The target was a DUF7344 domain-containing protein from Natranaeroarchaeum; the sequence used may represent a single domain of it.

Target sequence: MGTHGRPASTERRSLTSGSGKRTSEIIRLLAPRRRQRLVAILEKRPATIDRHVVARTLVTEESDTNVPGSAAVQRVEIDLHHNHLPALDEAGVVQYDPERGTVQLRDTSQVKRVLAMVDRQRGYSSGL

The site was largely helical and brought together two stretches of the target, Gly20 to Gln36 and Met117 to Ser125, with a loop near the N terminus at its edge. The binder was a 64-residue minibinder.

Starting design: PPAHVLLGLSEQPDPDNPKAFAAFLEAMFYYMQIEEGKLSEEEEAEARRLLEENKRKFRKYQAQ

Predicted starting complex, target first:
């Protein structure tokens, strides 16, 4: 644990593990709804998958459509490539290869924890 | 029980307000850490500070 220069002798369990701070970081990182949906897709497919497949899945979910248009898929794929996937990769949540256009989830257990919190809260908020 | 009731907040978070939603989930995360009862005295004090900070952020962001 990278606690050099901190009062590590205070017997802090969450600081020595880092898991509490990591969960908080992932909560903030997943604030955008598209990111929540994105990592949920990856969580169901633990192997590496194509960015294009993720984009098609997102368009289907966000637009409630059976036939996603190619322009809509392209816009989402561009947004994934320039915004969401680089941010998630830099934080170590996914492994993103922009040249191959592939992505894989890295922090599966932490993502599952955060998604469970999101799903619980959305259930209450929807009134359903 | 709904999470906002457990936190002593008057309203549920708006899921279409990302900052308010995130602050609410962070508050709930620290609440659960405290309730688990495995934190040291210093860690619990920090968690309670962060809990209250995120409740204030939630109220601010949701009020817009």
């Amino acid at each position: 644990m990278g606690t050099h220069g901190r009062p590590a002798s205070t017997e802090r369990r969450s600081l020595t593990s880092g898991s509490g701070k990591r969960t908080s970081e992932i909560i903030r990182l997943l604030a955008p709804r598209r990111r929540q949906r994105l990592v949920a897709i990856l969580e169901k497919r633990p192997a590496t998958i194509d960015r294009h497949v993720v984009a098609r899945t997102l368009v289907t979910e966000e637009s409630d459509t059976n036939v996603p248009g190619s322009a809509a898929v392209q816009r989402v794929e561009i947004d994934l490539h320039h915004n969401h996937l680089p941010a998630l990769d830099e934080a170590g949540v996914v492994q993103y290869d922009p040249e191959r256009g592939t992505v894989q989830l890295r922090d599966t257990s932490q993502v599952k924890r955060v998604l469970a919190m999101v799903d619980r809260q959305r259930g209450y908020s929807s009134g359903l | 029980p709904p999470a906002h009731v457990l936190l002593g907040l008057s309203e549920q978070p708006d899921p279409d307000n990302p900052k308010a939603f995130a602050a609410f989930l962070e508050a709930m995360f620290y609440y659960m850490q405290i309730e688990e009862g495995k934190l040291s005295e210093e860690e619990e004090a920090e968690a309670r500070r962060l809990l209250e900070e995120n409740k204030r952020k939630f109220r601010k962001y949701q009020a817009q």

In the starting model, binder helix 2 supplied most of the interface through Pro18, Phe21, Phe24, Leu25, Glu26, Phe29 and Tyr30. At each step, changes were made to the reference, meaning the best design so far, and the variant was compared with it. All structures and binding effects described here were computed, and none was measured.

## Step 1: Pro1 and Pro2

Changing Pro1 to Leu and Pro2 to Ser, in the binder's N-terminal loop, was predicted to be deleterious. Pro1 had made a backbone hydrogen bond to target Tyr124, and Pro2 had rested against the same residue. Leu1 found no stable contact, and Ser2 only grazed the tyrosine. A salt bridge appeared between binder Asp16 and target Arg33. Removing both rigid rings may have loosened the terminus, although the two changes were not separated.

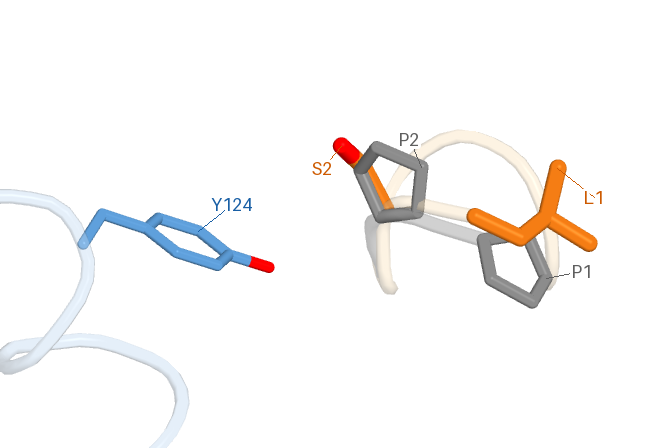
Pro1 to Leu and Pro2 to Ser near target Tyr124, with old side chains in gray, new ones in orange and the target residue in blue. Dashes in these pictures mark polar contacts in a single prediction; the discussion ignores those that don't recur across predictions.

## Step 2: Ala3 and Leu25

The variant combining Ala3 to Lys in helix 1 with Leu25 to Ile in helix 2 was far inferior by the score. Ala3 had lightly touched target Gln121 and Tyr124, whereas Lys3 brought a positive charge close to target Arg120. Ile25 kept the leucine's contacts with target Ile27 and Met117 but exchanged Val118 for Gln121. Charge repulsion, the poorer fit of a β-branched residue in a helix, or both could have been responsible.

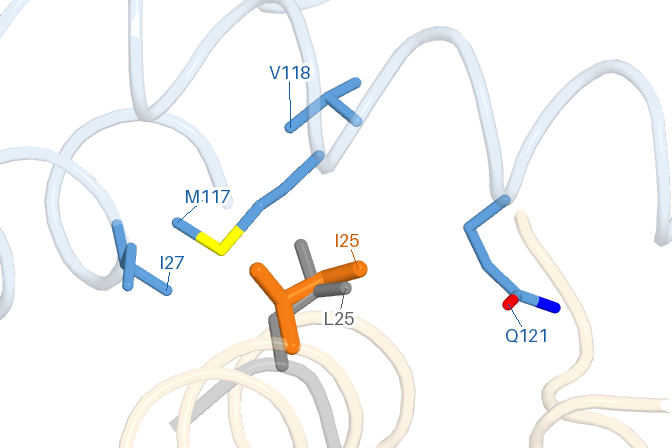
Leu25 to Ile, with target Ile27, Met117, Val118 and Gln121.

## Step 3: Ala22

Ala22 to Gln, in helix 2, was predicted to be strongly deleterious. The alanine had just reached target Ile27 and Ala31, while the longer glutamine lay against Arg28. Binder Glu26 lost its packing against that arginine, and binder Phe21 and Leu25 both lost target Val118. New contacts formed with target Arg33 and Gln36. This redistribution suggested that a larger residue could not be housed here without disturbing its neighbours.

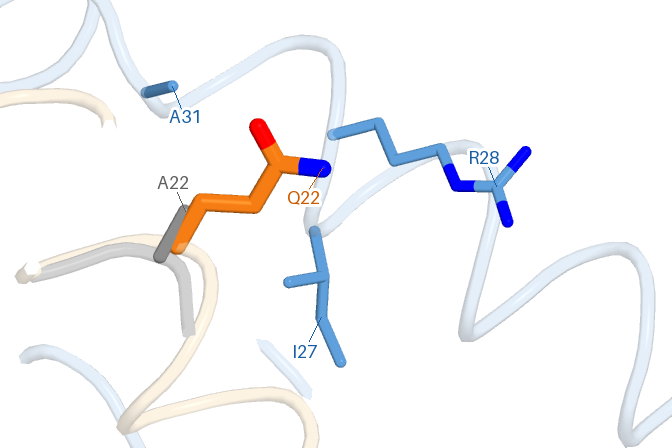
Ala22 to Gln, with target Ile27, Arg28 and Ala31.

## Step 4: Pro2 and Glu43

Pro2 to Val, together with Glu43 to Tyr in helix 3, gave a design far inferior by the score. In the reference, Pro2 had contacted target Tyr124, and Glu43 had lain against target Arg13 while hydrogen bonding to the backbone of Ser14. The variant could not be placed reliably on the target, so its contacts offered no explanation and neither change could be singled out.

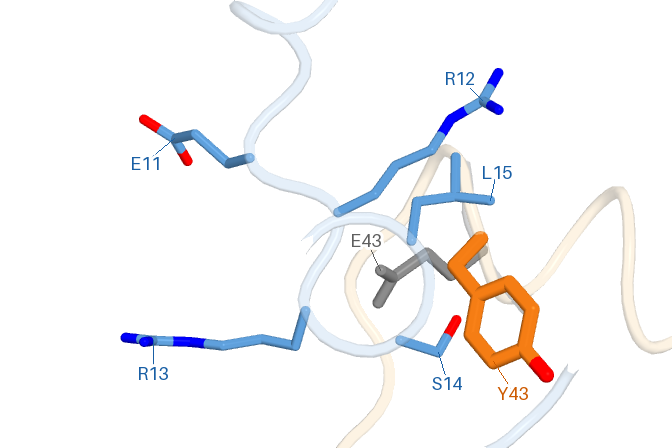
Glu43 to Tyr, with the variant overlaid on the reference pose beside target Arg13, Ser14 and Leu15.

## Step 5: Gln12

A large deleterious effect was predicted for Gln12 to Met, in the loop before helix 2. Gln12 had packed against target Tyr124, but with methionine the binding arrangement became uncertain. Methionine is similar in length and lacks the amide, so a polar group may have mattered here, though no new contacts were available to confirm this.

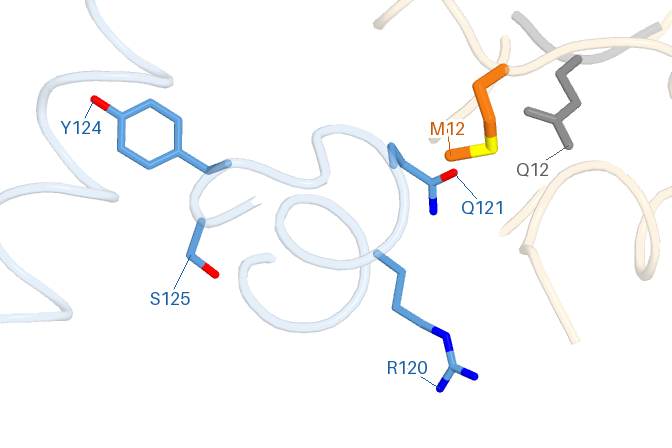
Gln12 to Met, with target Arg120, Gln121, Tyr124 and Ser125.

## Step 6: Pro15

Pro15 to Trp, in the same loop, was inferior by the score. The proline had only brushed target Arg122, whereas the indole packed against both Gln121 and Arg122. Binder Pro18 also gained target Pro32, but binder Phe21 lost target Gln121 and binder Leu25 lost target Val118. The added bulk may have gained surface at the expense of the seating of helix 2 or the rigidity of the loop.

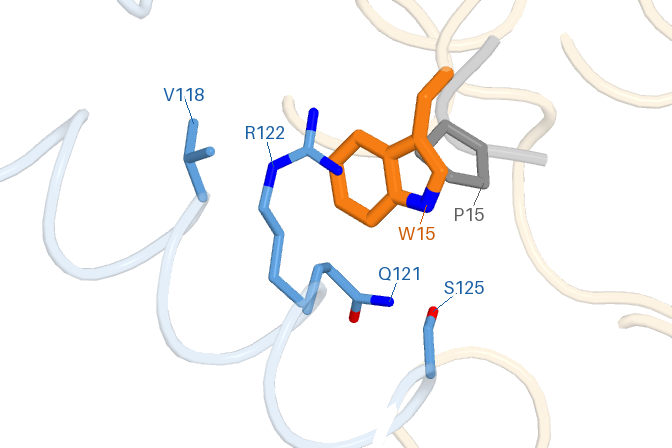
Pro15 to Trp, with target Val118, Gln121, Arg122 and Ser125.

## Step 7: Phe29

Changing Phe29 to Tyr in helix 2 was predicted to be strongly deleterious. Phe29 had sat against target Gly20 and Thr23. Tyr29 instead contacted Thr23 and Ile27, and the binder shifted, its Phe21 gaining target Gln36 and its Leu25 losing target Val118. A helical glycine leaves a shallow hollow that suits an aromatic ring, and the added hydroxyl probably did not fit there.

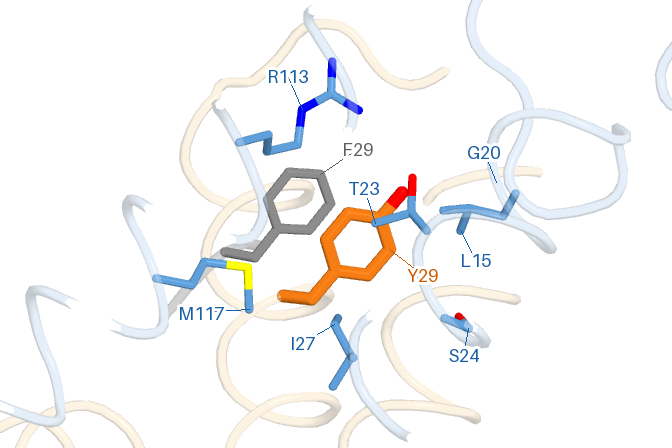
Phe29 to Tyr, with surrounding target residues including Gly20, Thr23 and Ile27.

## Step 8: Gln12 and Phe21

Pairing Gln12 to Met with Phe21 to Ala produced a variant far inferior by the score. Gln12 had contacted target Tyr124, and Phe21, in helix 2, had spanned target Val118, Gln121 and Arg122. No dependable model of the new complex emerged. Alanine would be expected to give up much of that packing, but Gln12 to Met alone had already had a similar outcome, so the cost of removing the ring remained unknown.

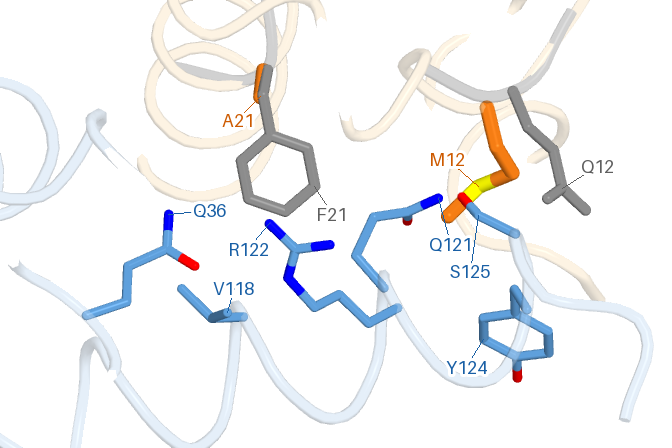
Gln12 to Met and Phe21 to Ala, overlaid on the reference pose near target Val118, Gln121, Arg122 and Tyr124.

## Step 9: Glu43

Glu43 to Gln, in helix 3, was predicted to be deleterious. The glutamate's contact with target Arg13 and its hydrogen bond to the Ser14 backbone gave way to packing against Leu15. Binder Asp16 and Phe21 gained contacts with target Arg33 and Gln36, respectively. Because glutamine preserves the shape and removes the charge, an acidic group appeared to be preferred beside this arginine-rich target loop.

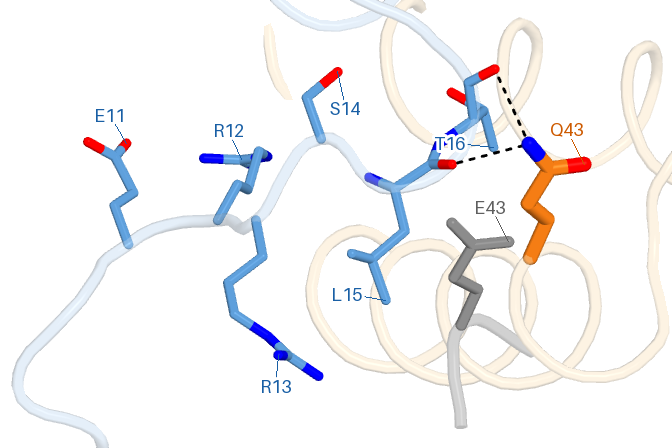
Glu43 to Gln, with the target segment from Glu11 to Thr16.

## Step 10: Pro1

At the binder's N terminus, Pro1 to Phe was inferior by the score. The backbone hydrogen bond to target Tyr124 persisted, but the new ring found no packing partner, and binder Leu25 lost target Val118. An exposed hydrophobic group may have been unfavorable, though the contacts did not clearly account for the result.

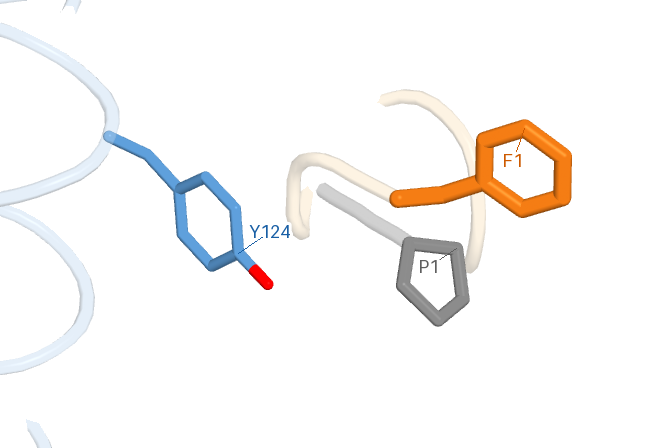
Pro1 to Phe, with target Tyr124.

## Step 11: Ala22 and Phe24

Ala22 to Arg and Phe24 to Tyr, both in helix 2, were together predicted to be strongly deleterious. Ala22 had been in marginal contact with target Ile27 and Ala31, and Phe24 had leaned on target Gln121. The variant's position on the target was unresolved. Crowding at position 22 would agree with step 3, and arginine might also be repelled by target Arg28, but a contribution from Tyr24 could not be excluded. The starting design remained the reference.

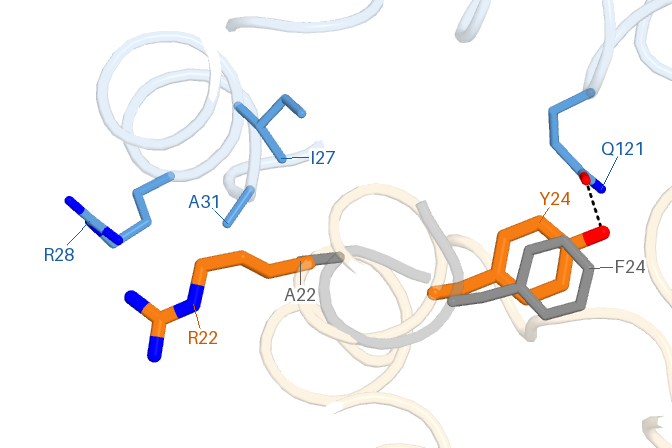
Ala22 to Arg and Phe24 to Tyr, with target Ile27, Arg28, Ala31 and Gln121.

## Step 12: Glu26

Glu26 to Leu, in helix 2, was predicted to be beneficial. The glutamate had hydrogen bonded to target Ser24, packed against Ile27 and Arg28, and formed a salt bridge with Arg28. Leucine gave up the polar interactions and packed against Ser24, Ile27 and Arg28, while binder Leu25 lost target Val118.

Target Ile27 and the aliphatic stem of Arg28 probably offered a surface better suited to a nonpolar residue. A partly buried carboxylate must shed water, a cost that a salt bridge does not always repay. This variant became the reference.

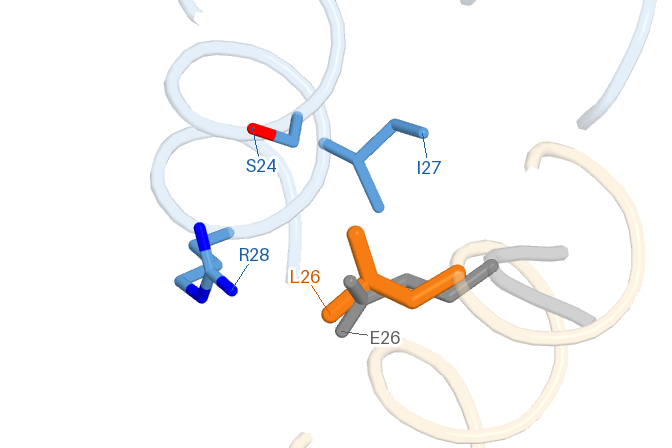
Glu26 to Leu, with target Ser24, Ile27 and Arg28.

## Step 13: Leu26

Changing the new Leu26 to Arg gave a design far inferior by the score. Arginine still packed against target Ile27 and Arg28, and it made hydrogen bonds to Ser24, including its backbone. However, it placed a positive charge next to target Arg28, and binder Phe21 lost target Gln121. Repulsion and the cost of burying a charge plausibly outweighed the hydrogen bonds. Leu26 was retained.

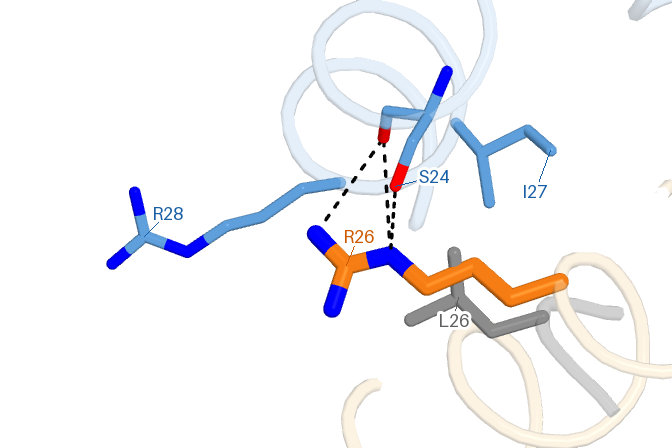
Leu26 to Arg, with target Ser24, Ile27 and Arg28.

## Step 14: Ala3 and Leu39

The combination of Ala3 to Pro in helix 1 and Leu39 to Phe in the loop after helix 2 was superior by the score. Ala3 had only skimmed target Gln121, whereas Pro3 packed against Tyr124. Leu39 had made no persistent contact, whereas Phe39 reached target Leu15. Proline is well tolerated at the start of a helix and pairs well with aromatic rings, and phenylalanine extends further than leucine. Either change or both could have supplied the gain, and both were carried into the new reference.

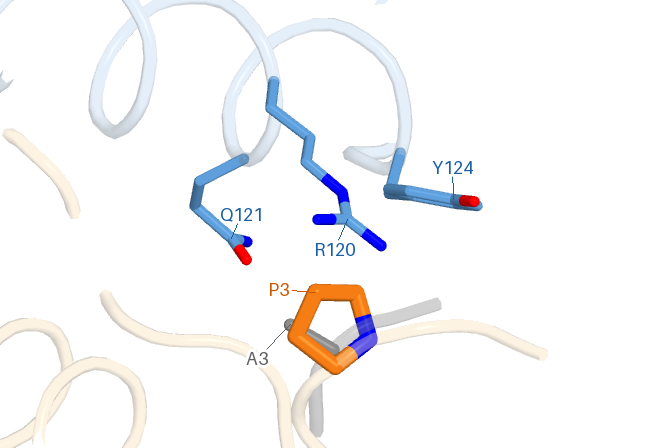
Ala3 to Pro, with target Arg120, Gln121 and Tyr124.

## Step 15: Pro2 and Leu26

Pro2 to Val with Leu26 to Met was predicted to be strongly deleterious. Val2 maintained the terminal contact with target Tyr124, while Met26 kept target Ser24 and Ile27 but lost Arg28. Binder Gln12 traded its hydrogen bond to target Gln121 for one to the Ser125 backbone, and binder Pro15 gained target Arg122. Both new residues are more flexible than those they replaced, which may have mattered, but these modest rearrangements did not explain so large an effect. Neither change was kept.

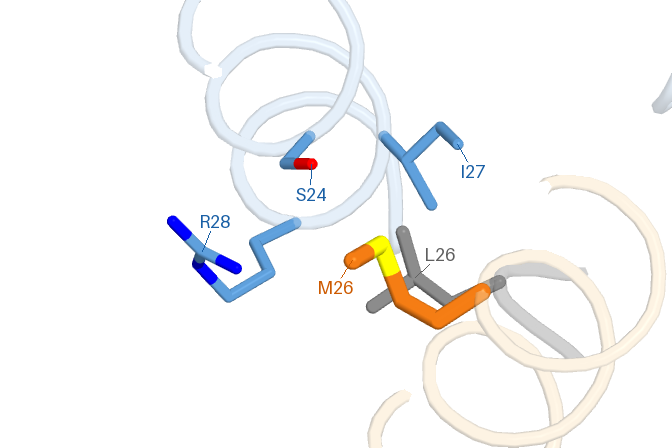
Leu26 to Met, with target Ser24, Ile27 and Arg28.

## Step 16: Tyr30

Tyr30 to Glu, in helix 2, was predicted to be neutral. Although Tyr30 had hydrogen bonded to target Ser24 in the starting design, in the reference it only grazed Ser24 and Arg28. Glu30 likewise made slight contact with Ser24, suggesting a peripheral position. New interactions of binder Gln12, Asp16 and Phe29 with target Ser125, Arg33 and Met117, respectively, brought no net advantage, and the reference was unchanged.

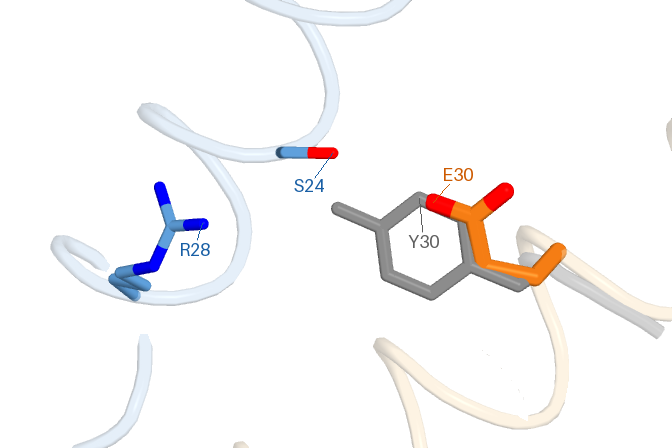
Tyr30 to Glu, with target Ser24 and Arg28.

## Final design and target preferences

The best design was that of step 14, which carried Ala3 to Pro, Glu26 to Leu and Leu39 to Phe. It was far superior to the starting design by the score, and its interface was predicted with confidence.

Final design: PPPHVLLGLSEQPDPDNPKAFAAFLLAMFYYMQIEEGKFSEEEEAEARRLLEENKRKFRKYQAQ

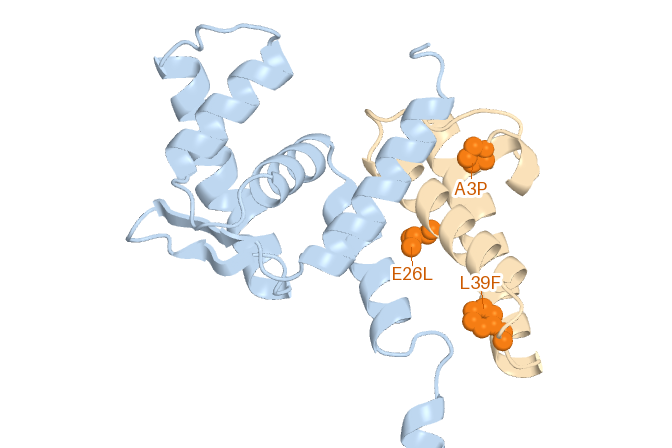
The final complex, with the target in pale blue, the binder in pale orange and side chains that differ from the start as orange spheres.

The predictions favored a nonpolar face on binder helix 2 as the core of the interface. Pro18 met target Ala31 and Pro32, the aromatic Phe21 and Phe24 met target Val118 and Gln121, respectively, and Leu25 and Met32 met target Met117, with Leu25 also reaching Ile27. The clearest preferences were for leucine at position 26, against target Ser24, Ile27 and Arg28; phenylalanine at position 29, against target Gly20, Thr23 and Ile27; and a small residue at position 22.

Around this core, the predictions favored N-terminal prolines beside target Tyr124, a glutamine at position 12 able to hydrogen bond to target Gln121 and the Tyr124 backbone, and an acidic residue at position 43. Binder Pro3 and Phe39, the latter against target Leu15, were supported only as a pair. Position 30 accepted either tyrosine or glutamate.

The predictions disfavored positive charge beside target Arg28, and possibly Arg120, as well as added bulk at binder positions 15 and 22 and a hydroxyl on the ring at position 29. Extra polar contacts were a poor guide, since the salt bridge from binder Asp16 to target Arg33 appeared repeatedly without an improvement. Overall, the models favored closely fitting nonpolar side chains that left the seating of helix 2 intact.